A nanobody interface on myotubularin related protein 7

The surface that the nanobody covers on myotubularin related protein 7 is built mainly from β-strands, whose aromatic and aliphatic side chains lie beside a few charged ones. A short, threonine-rich turn joins two of the strands, and the target's N-terminal segment runs close by. All structures and binding effects described here come from computation, and none has been measured in the laboratory.

The target sequence is: MEHIRTPKVENVRLVDRVSPKKAALGTLYLTATHVIFVENSPDTRKETWILHSQISTIEKQATTATGCPLLIRCKNFQIIQLIIPQERDCHDVYISLIRLARPGS

The starting nanobody is: QVQLQESGGGLVQAGGSLRLSCAASGSTSSIDLMGWYRQAPGKQRELVAVIFIGRTNYADSVKGRFTISRDNAKNTVYLQMDSLRPEDTAVYYCNAQSLREPLPAYWGQGTQVTVSS

Computed backbone of the complex, before any changes:
């Protein structure tokens, strides 16, 4: 079983593809069972929880001046985009998610 | 290494309540996420509830009926199960995970919960 190299990434933006102007800044946690995004704002206390088993596809997009986009599509057709500041972290998260979300099917 | 010991399972009538406990021992200072999963005969193991840094997440089927909590001093996670239904019948497994080394995750041996009509 391979290790998760980068289980915590700070300063990640979560973009809701339905309402993209509502990007949230927070911390990304990668666990054995979930992707967890926790907003930094104490006022909102919002979290986004995605079971690895509910992920259909993961796409790493080209890094831009705003960061490295990682697009997650879920089996319930939800689409989540993460903007990870550092390319190295984005690559590590992408590889880990491919392995963890790989369908046990 | 972390060892998990579940307790509190049993037989209960529909509408009743049970409280499951899972005590963690060993290298417990590194445990960041604890949770409960369940598996009914012929079905895949499914998430019930998880707690991480004081934040919780529940399967839709148990929201409003089940409550997860954690006593960090005792390294113990609890699942309070109220308004139990026959479809809640399953083996309930405790899970623990470390952010420092998320794989492998730790699992208990399971505790049977049976809800009779």

Numbering is sequential along each chain and follows no antibody scheme. At the outset, the binder's CDR2 lies across the strands, with V50, F52 and N57 against target W49, F52 also touching target Y29 and I36, and R55 reaching target V38 and E47. Binder framework residue L47 rests on target H34 and L51. The target's turn, T31 to T33, meets binder L33 from CDR1 and Q97 from CDR3, while binder P102 and L103 reach the N-terminal segment. Each variant is made from, and compared with, the best design so far, called the incumbent. Mutations always refer to the binder.

The R55→N variant is predicted to lose much of its affinity for the target. In the incumbent, this CDR2 arginine lies against target V38 and E47, forms a salt bridge with E47, and hydrogen-bonds to the backbone of target R45 despite their like charges. The variant cannot be placed on the target with confidence. Asparagine is short and polar, and probably replaces neither the arginine's nonpolar stem nor its charged tip.

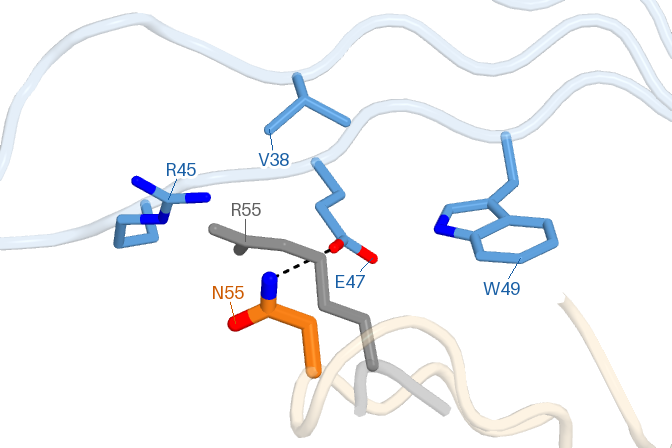
R55→N beside target V38, R45, E47 and W49, with the old side chain in gray, the new one in orange and the target's residues in blue. These views use one predicted model apiece and draw its polar contacts as dashes; the discussion ignores those that don't recur across predictions.

Q97→L in the binder is expected to lower affinity sharply. The glutamine sits against the target's turn and hydrogen-bonds to T31, T33 and the backbone of A32. No reliable complex emerges with leucine, whose side chain cannot form hydrogen bonds and would presumably leave the polar groups of the turn covered but unpartnered.

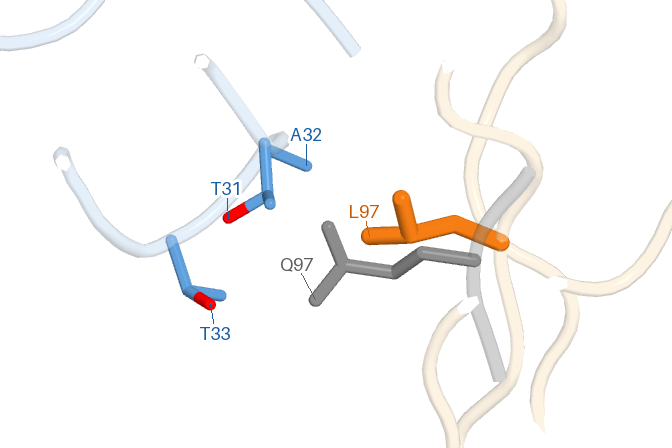
Q97→L beside target T31, A32 and T33.

The E101→N variant's affinity probably rises above that of the incumbent. The glutamate, in CDR3, has no steady contact with the target, whereas asparagine hydrogen-bonds to the backbone of target I4. Binder L103 also gains a contact with target T31. The likely benefit is that a previously idle position now holds CDR3 against the N-terminal segment. This variant becomes the incumbent.

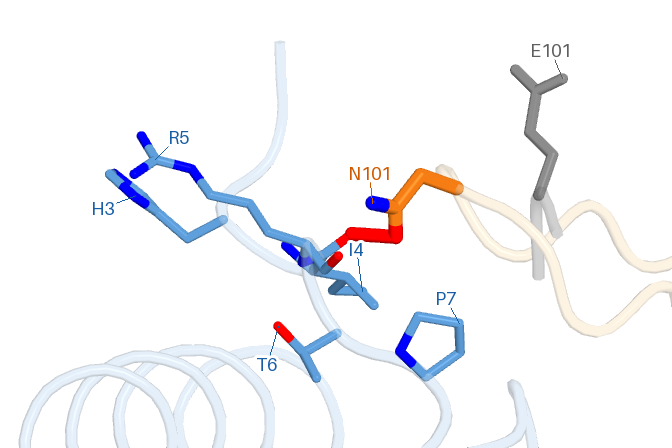
E101→N beside the target segment from H3 to P7.

The Q97→L change, made now alongside N101, is predicted to hurt binding badly. Here the glutamine hydrogen-bonds to target T33 and the backbone of A32, and leucine again leaves the binding mode unresolved. The added contact at position 101 does not appear to compensate for a nonpolar residue at the turn.

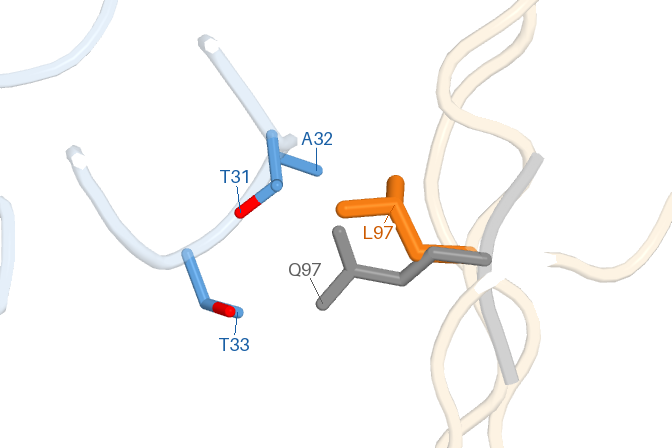
Q97→L near target T31, A32 and T33, with the variant laid onto the earlier design's pose.

Q97→E, applied to this binder, yields what is modelled as a tighter binder of the target. Glutamate keeps the glutamine's contacts with target A32 and T33 and adds hydrogen bonds to T31 and the backbone of T33, although binder Y37 loses its hydrogen bond to T33. A carboxylate has the same reach as the amide it replaces, and both of its oxygens accept hydrogen bonds, which plausibly suits a turn presenting hydroxyls and backbone NH groups. E97 joins N101 in the incumbent.

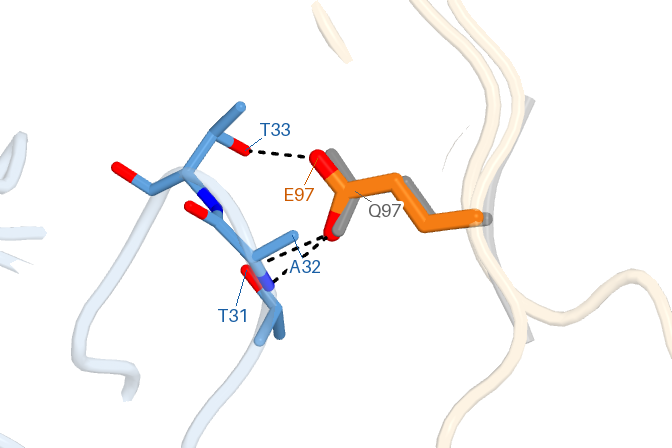
Q97→E beside target T31, A32 and T33.

The L33→Y variant is expected to lose a great deal of affinity. The CDR1 leucine rests against target T31, and with tyrosine in its place no dependable arrangement of the two proteins is found. A long, rigid ring may simply not fit so close to the turn.

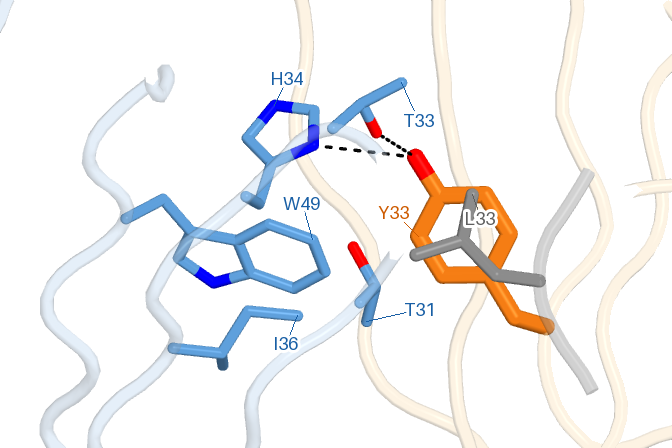
L33→Y beside target T31, T33, H34, I36 and W49.

R55→Y/E97→D in the binder is expected to reduce affinity greatly. Tyrosine gives up the salt bridge to target E47 but still touches V38 and E47, and now reaches W49. Aspartate retains the hydrogen bonds to the turn, while its close packing moves from target A32 and T33 to T31 and A32. Binder L33 shifts from target T31 to H34, and binder L47 loses H34. The shorter acid might pull the binder out of register, but these contacts do not readily explain so large a loss, and neither mutation can be blamed alone.

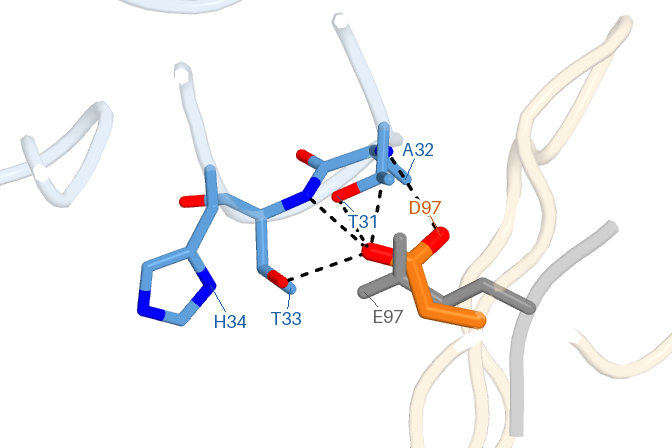
E97→D beside target T31, A32, T33 and H34.

The N57→I/R100→I variant's affinity probably sinks far below that of the incumbent. Binder N57 lies against target W49, while R100 only grazes target P7. With both replaced by β-branched, nonpolar residues, the complex has no well-defined geometry. Either disturbed packing at the tryptophan or an altered CDR3 shape could be responsible.

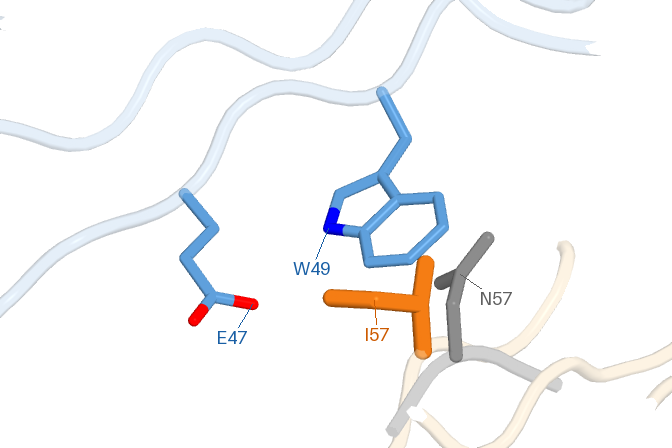
N57→I beside target E47 and W49.

The N101→D change is predicted to be about neutral for binding. In the incumbent the asparagine rests against target I4; aspartate instead touches and hydrogen-bonds to target H3. One hold on the N-terminal segment seems to substitute for another, which also suggests that negative charge was not in itself the weakness of the original glutamate. The incumbent keeps N101.

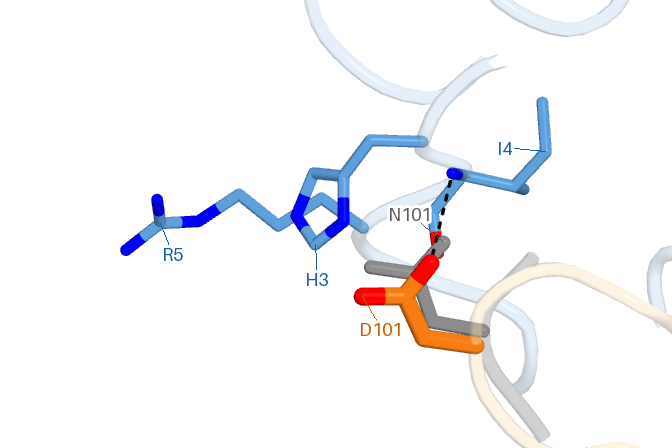
N101→D beside target H3, I4 and R5.

R55→N, applied to the binder carrying E97 and N101, yields a far looser binder in the prediction. The arginine still contacts target V38 and pairs with E47, and asparagine once more gives no trustworthy placement. The CDR3 mutations apparently cannot offset a small polar residue at this edge of the site.

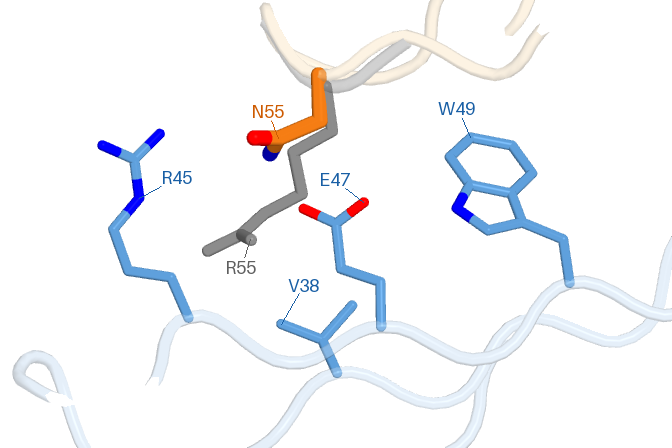
R55→N near target V38, R45, E47 and W49, with the variant laid onto the earlier design's pose.

The L99→V variant is computed to lose affinity by a wide margin. In the incumbent, this CDR3 leucine lies against target P7 and T31, linking the N-terminal segment to the turn. Valine touches target Y29 instead. Being nonpolar is therefore probably insufficient here, as the shorter, β-branched side chain seems unable to span the same space.

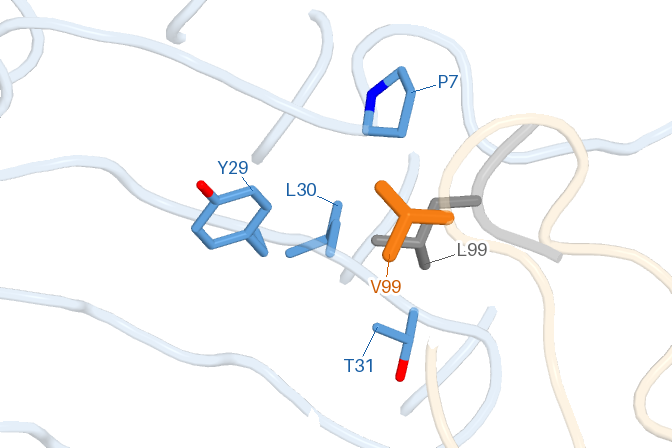
L99→V beside target P7, Y29, L30 and T31.

T56→G/E97→Y in the binder is expected to lower affinity steeply. Binder T56 only brushes target E47 and W49, whereas E97 supplies the hydrogen bonds to the turn. The double mutant has no convincing bound structure. Replacing the carboxylate with a bulky ring is the more obvious suspect, but glycine could also loosen CDR2, and this variant does not separate the effects.

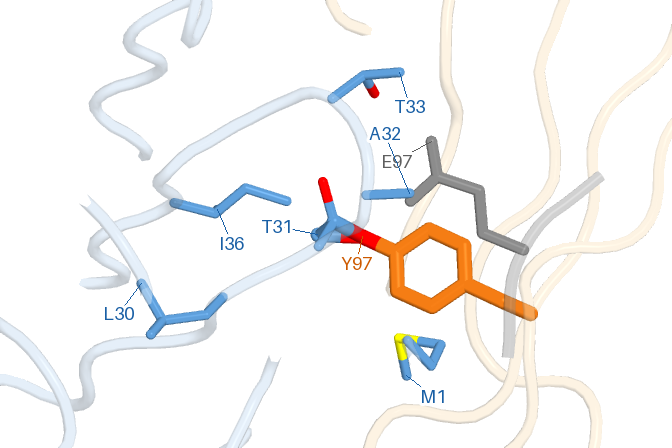
E97→Y beside target M1, L30, T31, A32, T33 and I36.

The I53→L/L99→E variant's affinity probably falls well below the incumbent's. Binder I53 makes only marginal contact with target Y29, while L99 covers target P7 and T31. How the variant would sit on the target remains uncertain. A charge against the proline ring would plausibly be costly, although a contribution from the CDR2 mutation cannot be excluded.

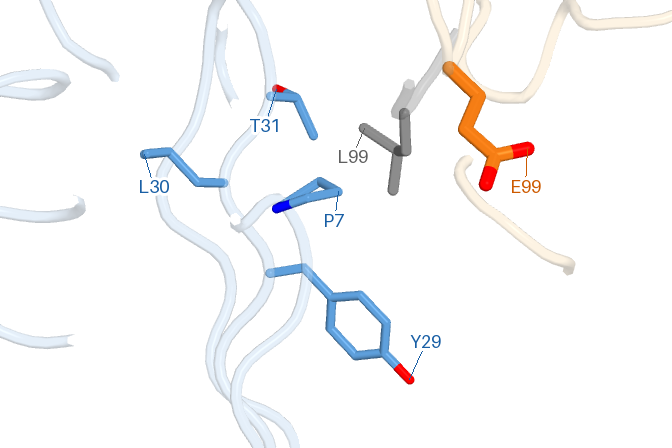
L99→E beside target P7, Y29, L30 and T31.

The R55→L/N101→L change is predicted to help binding. L55 forgoes the salt bridge but keeps contact with target V38 and E47 and adds W49. L101 extends the asparagine's contact with target I4 to R5 and P7. Both leucines thus cover more nonpolar surface, though the gain cannot be assigned to either alone. The salt bridge is dispensable in this combination, and since leucine and asparagine are similar in size, the earlier losses with N55 may reflect polarity more than length. Both mutations pass into the incumbent, alongside E97.

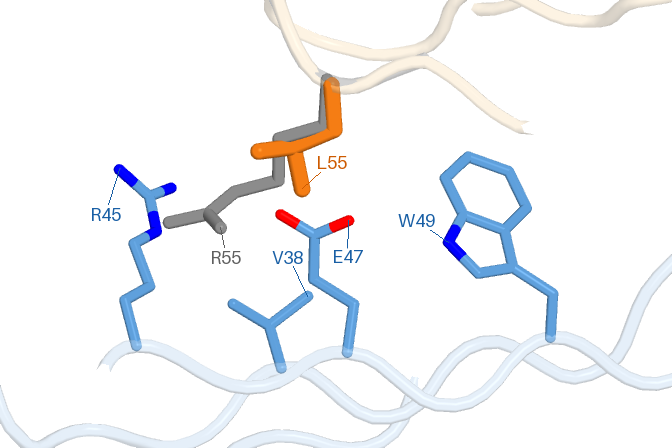
R55→L beside target V38, R45, E47 and W49.

E97→Y, applied alone to this binder, yields a much looser binder by prediction. The glutamate's hydrogen bonds to target T31, A32 and T33 give way to a complex that cannot be modelled with confidence. Tyrosine is therefore damaging even with binder T56 intact, probably because its ring is too large and its hydroxyl cannot stand in for a carboxylate.

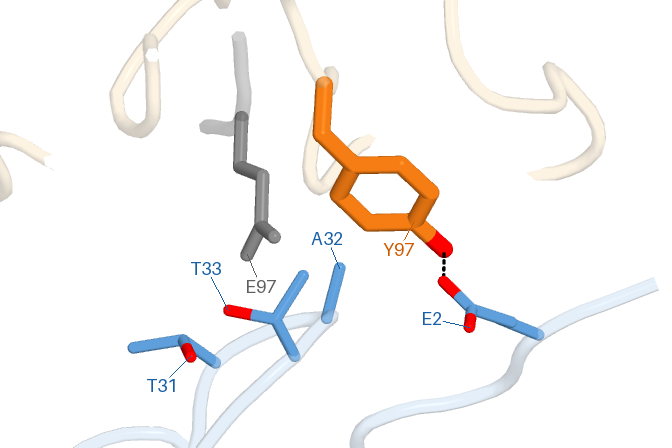
E97→Y beside target E2, T31, A32 and T33.

The L101→G variant is predicted to shed much of its affinity. Leucine lies against target I4, R5 and P7, whereas glycine makes no lasting contact. The loss spreads along CDR3, as binder L99 leaves target Y29 and binder L103 leaves target I4 and T31. The side chain at 101 appears to anchor the loop, and glycine's flexibility may add to the cost of removing it.

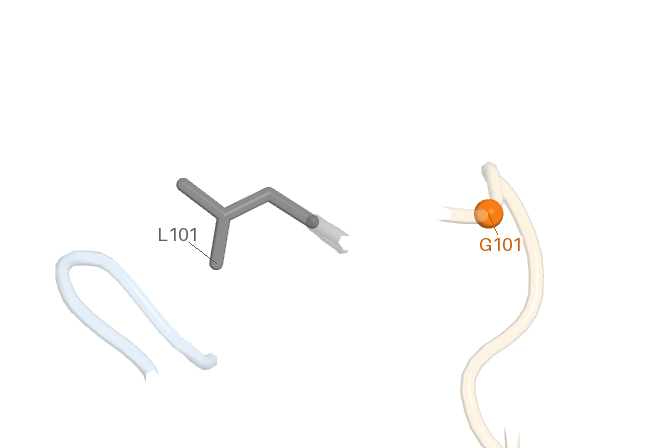
L101→G, with the old binder laid onto the new pose and no target residue drawn.

L33→Y in the binder carrying L55, E97 and L101 is expected to lower affinity severely. As before, the leucine touches target T31, and the tyrosine variant settles into no credible complex. The same result in a different background supports the inference that space here is limited.

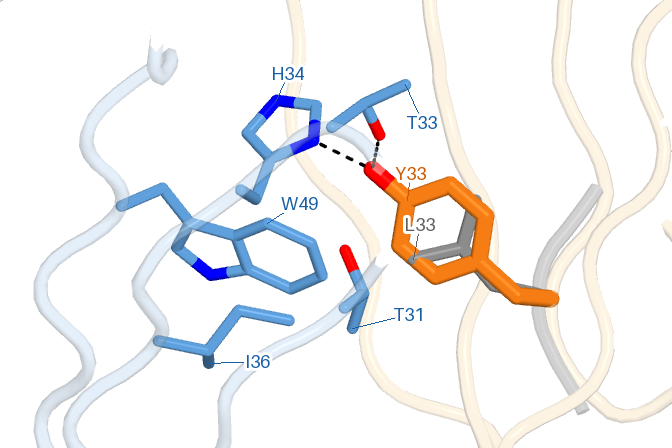
L33→Y beside target T31, T33, H34, I36 and W49.

The best design overall carries R55→L/Q97→E/E101→L. It is predicted to bind far better than the starting nanobody, although its modelled interface is only moderately confident.

Its sequence is: QVQLQESGGGLVQAGGSLRLSCAASGSTSSIDLMGWYRQAPGKQRELVAVIFIGLTNYADSVKGRFTISRDNAKNTVYLQMDSLRPEDTAVYYCNAESLRLPLPAYWGQGTQVTVSS

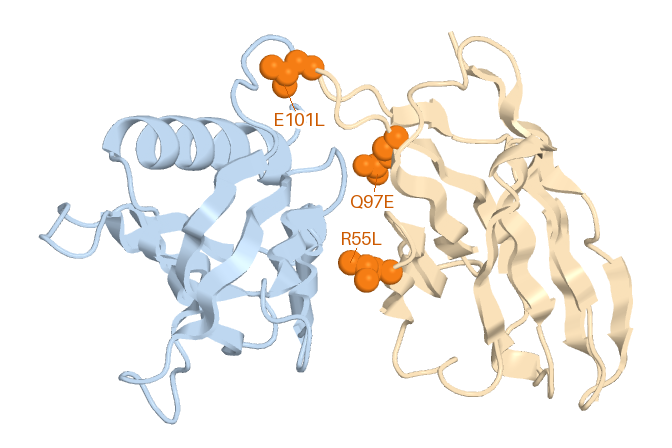
The whole final complex, with the target in pale blue, the binder in pale orange and the side chains that differ from the start as orange spheres.

The predictions favor a binder that surrounds a polar anchor with closely fitted nonpolar contacts. The anchor is binder position 97, where glutamate accepts hydrogen bonds from the target's T31 to T33 turn; glutamine serves less well, and leucine and tyrosine are strongly disfavored. Beside it, leucine is preferred to tyrosine at binder position 33 and to valine at 99. Position 101 should engage the target's N-terminal segment, as asparagine and aspartate do and as leucine does across I4, R5 and P7; glycine should be avoided. Over target V38 and E47, binder position 55 accepts arginine or, in combination with L101, leucine, but not asparagine. Binder L47, V50, F52 and N57 stay on the strand surface around target H34 and W49 in the best design, though none is varied alone. Aspartate at 97, tyrosine at 55, isoleucine at 57 and glutamate at 99 appear only in double mutants predicted to bind much worse, so they warrant caution without being individually ruled out.